User: How does this starting minibinder sit on its target, a helix-turn-helix transcriptional regulator from Rhodospirillales?

Target: MQPQEVKAWRERHGWSQKEAAAALGIGKSTLESYERGYRSEDKRPVVVPKTIRLAMAALDMGVTDYKPPKMP

Starting design: MKVKKYSKKEKEKIVEEFKNDMVEAADNEDPEGFSPPAIDIIFSAMFQLAGLEGFKKHVKKLIELAAEKNPEIGAIFLKEFKKYLEENQ

Backbone model:
């Protein structure tokens, strides 16, 4: 999954990076690295895990965790 | 956000695809990549599409196949499965 695809996914939902990270249950810095394509500390390429890609697909279908978070 | 209306055939295909993709992930990825919140989101999708009994059937098979690829990942899925069932009676 390419960095620009992660950003496009977040923008389709109308989410900030903080909101998208909360929806996936990951840290904001982790989401930022997915959108950048590399880890800032060592410049290594970042691979979006399959489970994260599947969770993103599930969220696109309009499913959320069992009790979806309320977002401002 | 709402679950899109799907035919019975489409629902079965989607749930099977989630299961197969999770098994593939167990073959190709390290245990550290299996975030419990992400698993719960995927399980929620499978539950909404397949109902309680279909969810149990597919996830039990997922756990079995994932454990064959990596016992540690199978254990992660089993733990999340038990937790999900307790919370979603």
């Amino acid at each position: 999954m390419q960095p620009q695809e992660v950003k496009a996914w977040r923008e389709r939902h109308g989410w900030s990076q903080k909101e998208a990270a909360a929806a996936l249950g990951i840290g904001k810095s982790t989401l930022e690295s997915y959108e950048r394509g590399y880890r800032s500390e060592d410049k290594r390429p970042v691979v979006v895990p399959k489970t994260i890609r599947l969770a993103m697909a599930a969220l696109d279908m309009g499913v959320t965790d069992y009790k979806p978070p309320k977002m401002p | 956000m709402k679950v899109k209306k799907y035919s019975k055939k489409e629902k079965e295909k989607i749930v099977e695809e989630f299961k197969n993709d999770m098994v593939e992930a167990a073959d190709n990825e390290d245990p550290e990549g299996f975030s419990p919140p992400a698993i719960d989101i995927i399980f929620s999708a499978m539950f909404q599409l397949a109902g309680l009994e279909g969810f149990k059937k597919h996830v039990k098979k997922l756990i079995e196949l994932a454990a064959e690829k990596n016992p540690e990942i199978g254990a992660i899925f089993l733990k999340e499965f038990k937790k999900y069932l307790e919370e979603n009676q």

Expert: All structures and binding outcomes here are predicted, not measured. The binder's first helix lays Phe18 against the target's Leu54, Ala58 and Met61, while its Glu24 forms a salt bridge with the target's Lys50. From the second helix, Ile41 and Ile42 cover a largely nonpolar patch around the target's Ala55. The connecting loop hydrogen-bonds to the target's Lys50 and Thr51. This is the working design until a variant outranks it.

User: What does Ile14→Lys + Phe18→Tyr do in the binder's first helix?

Expert: It ranks worse. Lys14 still touches the target's Met61, and Tyr18 keeps Leu54 and Met61, trading its packing against Ala58 for a backbone hydrogen bond. Both substitutions bring polar groups to a greasy surface, which may cost more than the bond repays.

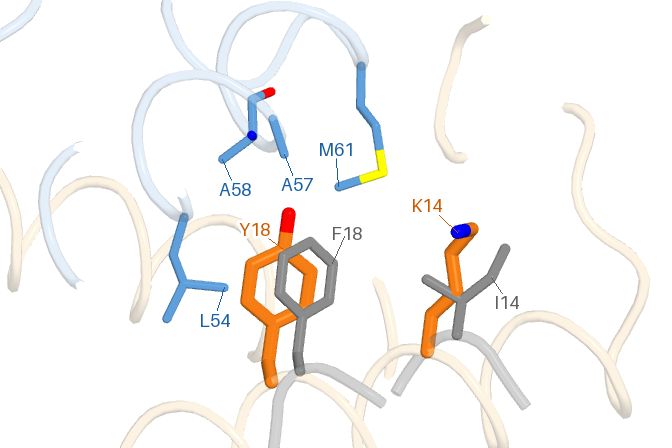
Phe18→Tyr + Ile14→Lys near the target's Leu54, Ala58 and Met61, with old side chains gray, new ones orange and target residues blue. Here and below, any dashes link polar atoms that lie close in one sampled model; some don't hold up in repeat predictions, and the text doesn't count them.

User: And Ala25→Val + Ala38→Phe?

Expert: That is predicted to be very damaging. Val25 stays against the target's Lys50, while Phe38 extends beyond Thr51 to Leu54 and Ala55. The binder shifts, and its Glu29 loses hold of the target's Pro49 and Lys50. The added bulk probably does not fit the original arrangement.

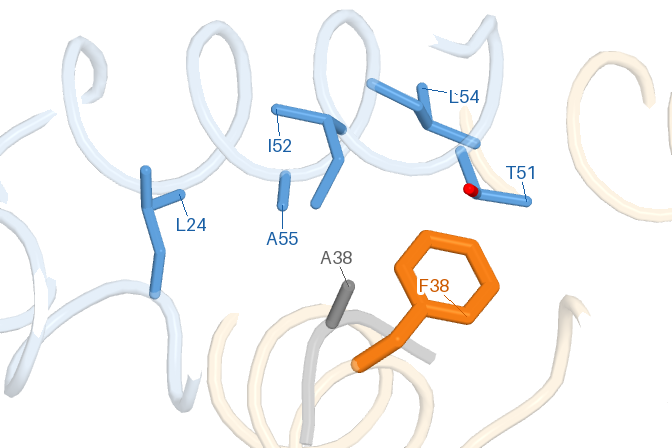
Ala38→Phe beside the target's Thr51, Leu54 and Ala55.

User: What about Phe18→Gly + Tyr84→Gln?

Expert: The pair ranks far worse, with no reliable placement on the target. Glycine removes the ring that covers the target's Leu54, Ala58 and Met61, and tends to weaken helices. The binder's Tyr84 has no lasting target contact, though replacing it could affect the fold.

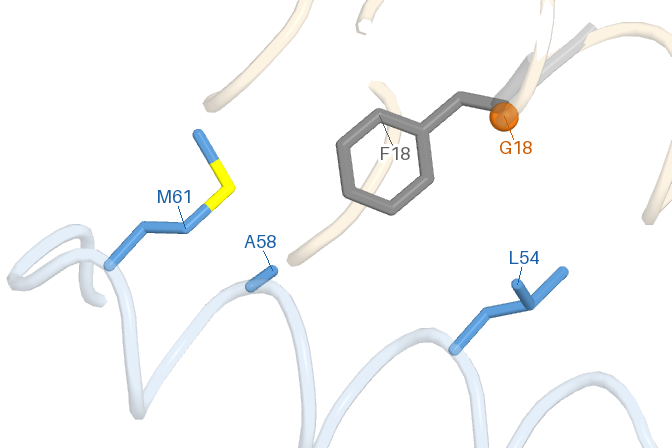
Phe18→Gly laid onto the earlier pose, by the target's Leu54, Ala58 and Met61.

User: How does Phe18→Val + Glu24→Arg + Phe34→Ile + Ala45→Gly fare?

Expert: It is computed to be highly unfavorable, and its position is uncertain. Valine has less reach than the ring it replaces, arginine puts a positive charge near the target's Lys50, and isoleucine replaces the ring at the target's Thr51. Glycine may also loosen the binder's second helix. Any of these could contribute.

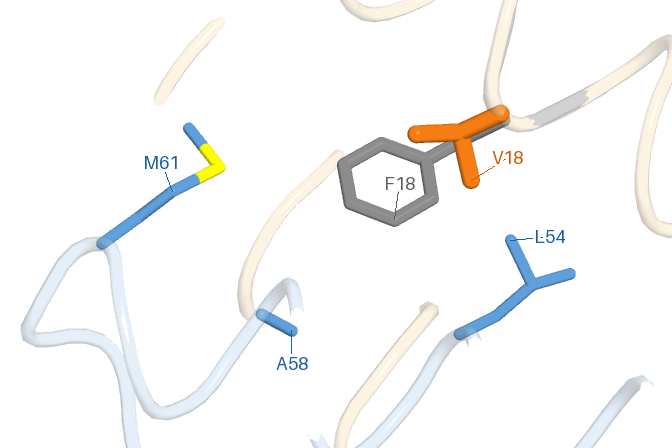
Phe18→Val superimposed on the earlier pose, near the target's Leu54, Ala58 and Met61.

User: What happens with Ile41→Tyr + Asn88→Phe?

Expert: The result is far inferior by the score. Ile41 touches the target's Leu24, Ala55 and Leu59; tyrosine keeps only Leu59 and reaches Tyr66. The binder's Phe88 finds the target's Pro68 and Met71, but its Ile42 loses the target's Ala55. Contacts at the rim seem a poor exchange for those at the center.

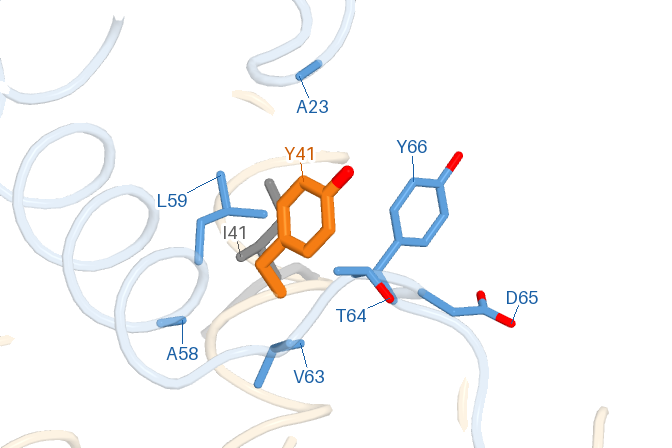
Ile41→Tyr among the target's Ala58, Leu59 and Tyr66.

User: And Tyr6→Glu + Glu29→Ile + Pro37→Val + Leu49→Ile?

Expert: This ranks worse. Glu6 lets go of the target's Met61, though Ile49 keeps it. Val37 adds the target's Leu24 and Tyr66 to proline's contact with Gly25. Ile29 cannot make glutamate's hydrogen bond to the target's Lys50 backbone and only grazes Thr51, so a loosened loop is one plausible cost.

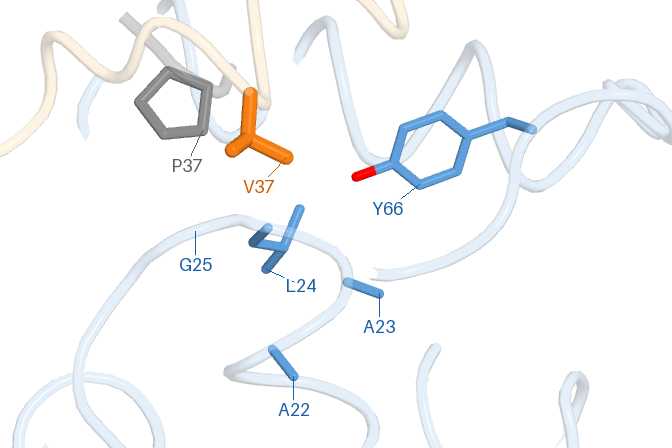
Pro37→Val near the target's Leu24, Gly25 and Tyr66.

User: What does Gln48→Ile do alone?

Expert: It is predicted to be severely damaging. Gln48, in the binder's second helix, rests against the target's Val63; with isoleucine, no dependable complex emerges. A nonpolar neighbor for valine sounds suitable, so that contact does not explain the result. Branching close to the backbone may fit poorly here.

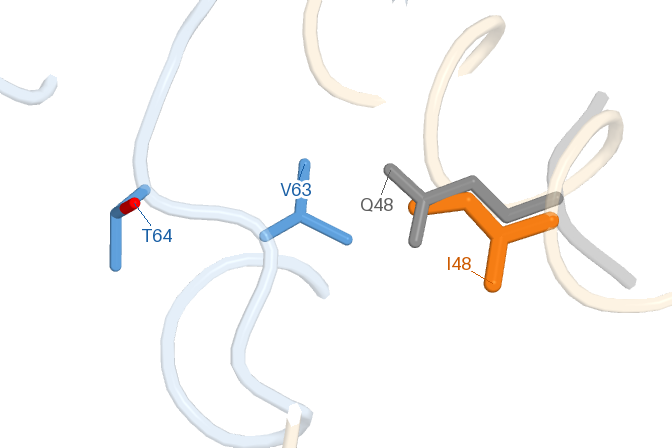
Gln48→Ile beside the target's Val63 and Thr64.

User: How about Lys4→Met + Pro37→Leu?

Expert: The combination is computed to be unfavorable. Neither residue at binder position 4 holds the target. Leu37 spreads from the target's Gly25 to Ala23, Leu24 and Tyr66, and the binder's Ser35 gains a hydrogen bond, while its Ile14 loses the target's Met61. The contacts offer no clear explanation.

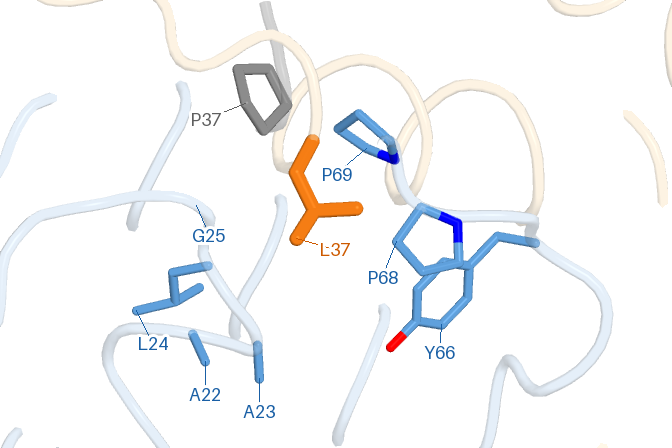
Pro37→Leu against the target's Ala23, Leu24, Gly25 and Tyr66.

User: What follows from Met1→Val + Tyr6→Phe + Glu24→Lys + Glu29→Lys?

Expert: It ranks far worse, without a trustworthy binding arrangement. The first two substitutions are mild changes near the target's Gly62 and Met61. The others turn the glutamates engaging the target's Lys50 positive, making repulsion a likely, though unisolated, cause.

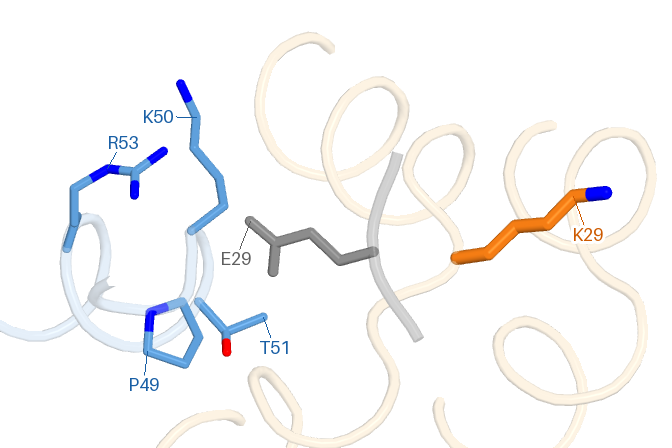
Glu29→Lys overlaid on the earlier pose, near the target's Pro49, Lys50, Thr51 and Arg53.

User: And Gly33→Gln, in the binder's connecting loop?

Expert: This is predicted to be advantageous and becomes the working design. Glutamine preserves glycine's backbone hydrogen bond to the target's Thr51 and adds a side chain that leans on Pro49. That packing, perhaps with a less floppy loop, probably accounts for the gain.

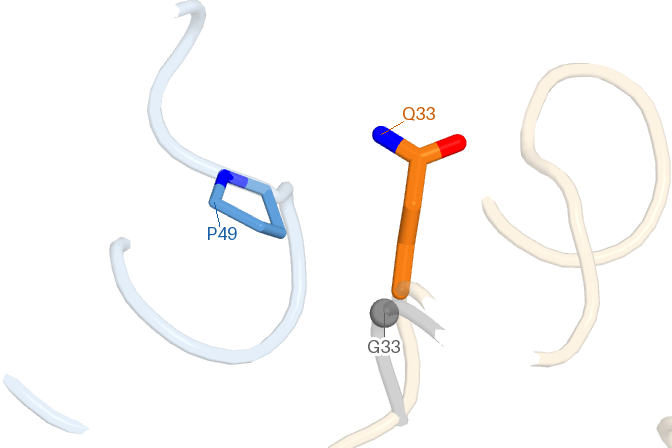
Gly33→Gln next to the target's Pro49.

User: What does Val3→Ile + Pro37→Lys do on top of that?

Expert: It ranks better, so both carry forward. Unlike valine, Ile3 settles against the target's Met61 and bonds to it backbone to backbone. Lys37 extends from the target's Gly25 to Ala23 and Leu24, and the binder's Ser35 hydrogen-bonds to the backbone of the target's Leu24 and Gly25. These gains apparently outweigh the lost links from the binder's Met1, Ile14 and Gln33 to the target's Gly62, Met61 and Thr51, respectively.

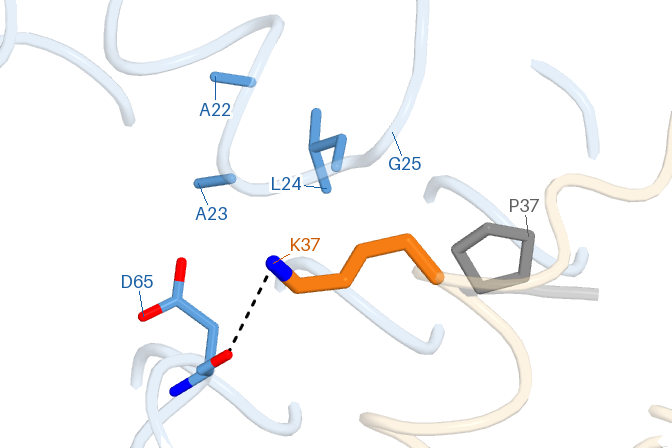
Pro37→Lys alongside the target's Ala23, Leu24 and Gly25.

User: What about Ser35→Pro?

Expert: Proline is inferior by the score. It touches the target's Ile52 but has no hydroxyl to bond with the backbone of Leu24 and Gly25. The binder's Gln33 regains its bond to the target's Thr51, which seemingly does not compensate.

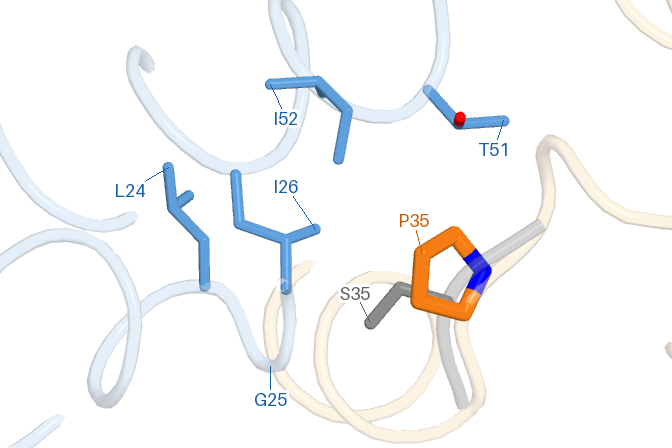
Ser35→Pro near the target's Leu24, Gly25 and Ile52.

User: And Ser35→Thr?

Expert: It also ranks worse. Threonine has a hydroxyl, yet it loses serine's bonds and merely brushes the target's Leu24, even as the binder's Gln33 bond returns. Its extra methyl may prevent the hydroxyl from lining up. Ser35 stays.

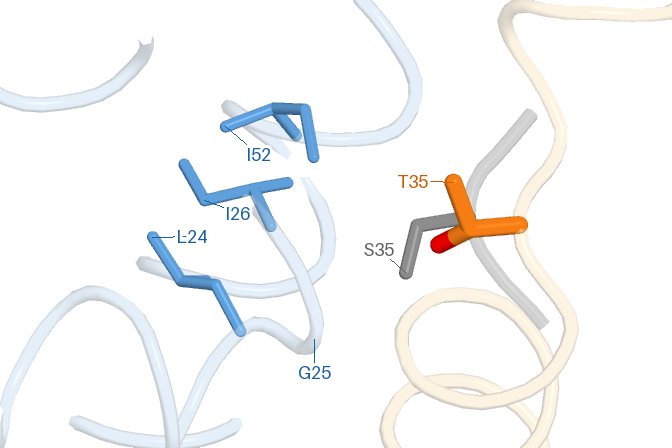
Ser35→Thr by the target's Leu24 and Gly25.

User: How does Tyr6→Leu + Asp21→Asn come out?

Expert: The pair is predicted to be tolerated, ranking about level, and the working design is unchanged. Leu6 gives up the target's Met61. Asn21 keeps aspartate's contacts with the target's Lys50 and Leu54 and hydrogen-bonds to the lysine, while the binder's Phe47 and Gln48 reach the target's Tyr66. Gains and losses may cancel.

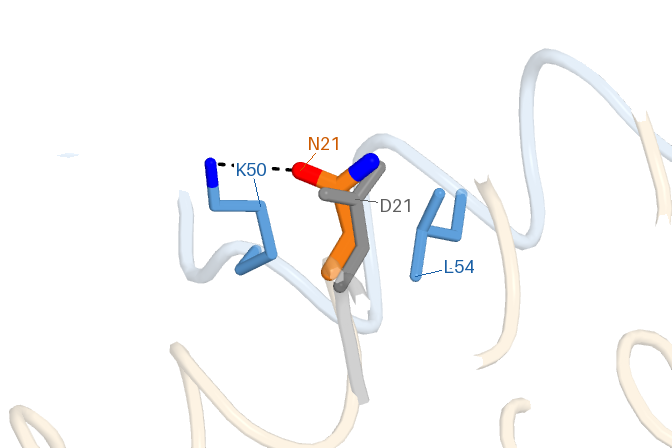
Asp21→Asn facing the target's Lys50 and Leu54.

User: What of Ile3→Leu + Lys37→Asp + Ile41→Ala + Ile42→Val?

Expert: That is computed to be strongly unfavorable, leaving the docking unresolved. Ala41 and Val42 shrink the side chains covering the target's Ala55 and its neighbors. Asp37 is shorter and opposite in charge to the lysine lying along the target's Ala23 to Gly25, and Leu3 reshapes the residue at the target's Met61. Lost packing is plausible, but the blame cannot be divided.

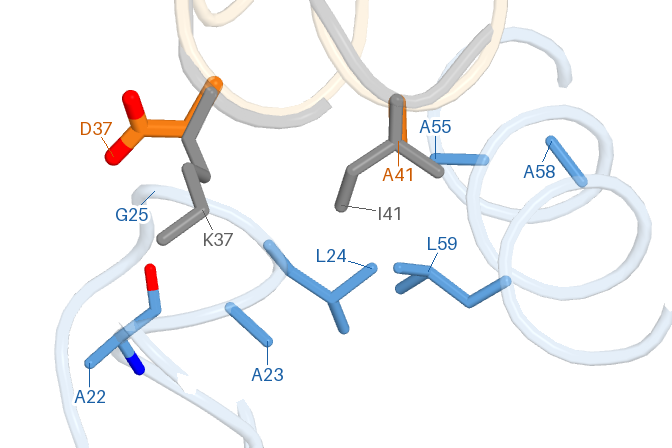
Lys37→Asp + Ile41→Ala near the target's Ala23, Leu24, Gly25, Ala55 and Leu59.

User: And Glu29→Gln + Ile41→Thr + Ser44→Glu + Phe77→Tyr?

Expert: This set is superior by the score and becomes the working design. Gln29 keeps the contact with the target's Pro49 and the bond to the Lys50 backbone, and adds hydrogen bonds to Thr51, backbone included. An amide can donate as well as accept, which may suit this site. Thr41 retains the target's Leu59 but loses Ala55, Glu44 rests on Val63 where serine only skims it, and Tyr77 grazes Thr51. No substitution can be credited alone.

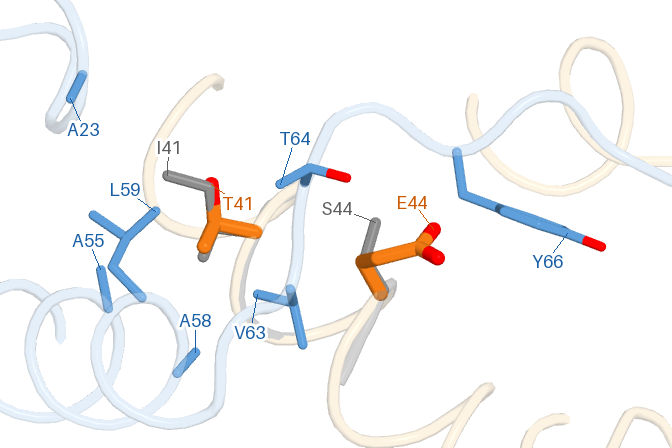
Ile41→Thr + Ser44→Glu near the target's Ala55, Leu59 and Val63.

User: What does Ile3→Pro + Phe18→Leu + Gln33→Leu + Ala45→Gly give?

Expert: It ranks far worse, and no convincing complex is predicted. Proline lacks the backbone NH that Ile3 can offer the target's Met61. Leu18 removes the ring against the target's Leu54 and Met61, Leu33 replaces the glutamine at its Pro49, and Gly45 drops the methyl touching its Ala58. Several supports may weaken together.

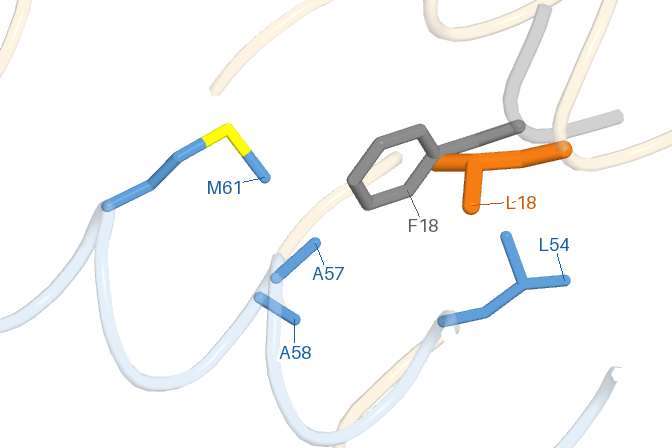
Phe18→Leu by the target's Leu54, Ala58 and Met61.

User: Which design is best overall?

Expert: The one combining Val3→Ile + Glu29→Gln + Gly33→Gln + Pro37→Lys + Ile41→Thr + Ser44→Glu + Phe77→Tyr. It ranks far better than the start, with a confidently predicted interface.

Final design: MKIKKYSKKEKEKIVEEFKNDMVEAADNQDPEQFSPKAIDTIFEAMFQLAGLEGFKKHVKKLIELAAEKNPEIGAIYLKEFKKYLEENQ

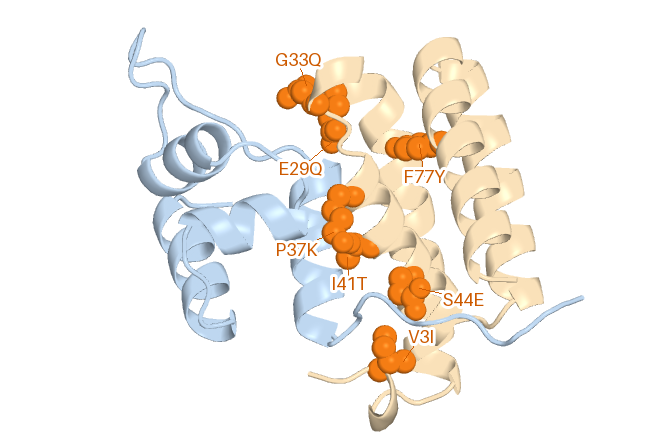
The final complex, with the target pale blue, the binder pale orange and side chains that differ from the start as orange spheres.

User: So what does this target want from a binder?

Expert: The predictions favor nonpolar cover for the target's Leu54, Ala55, Ala58 and Met61, supplied by the binder's Ile3, Ile14, Phe18, Ile42 and Ala45. Every round replacing Phe18 ranks worse, though always alongside other substitutions. Binder position 41 accommodates midsized isoleucine or threonine against the target's Leu59.

Around that center, they favor well-placed polar side chains on the binder: Gln29 and Gln33 at the target's Pro49 to Thr51, Asp21 or asparagine at its Lys50, small Ser35 and long Lys37 by its Leu24 and Gly25, and Glu44 and Gln48 at its Val63. Single substitutions support the choices at 33, 35 and 48 most directly.

The predictions argue against isoleucine at binder position 48 and proline or threonine at 35. Less certainly, they disfavor positive charge at 24 or 29, large rings at 38 or 41, and glycine in the contacting helices.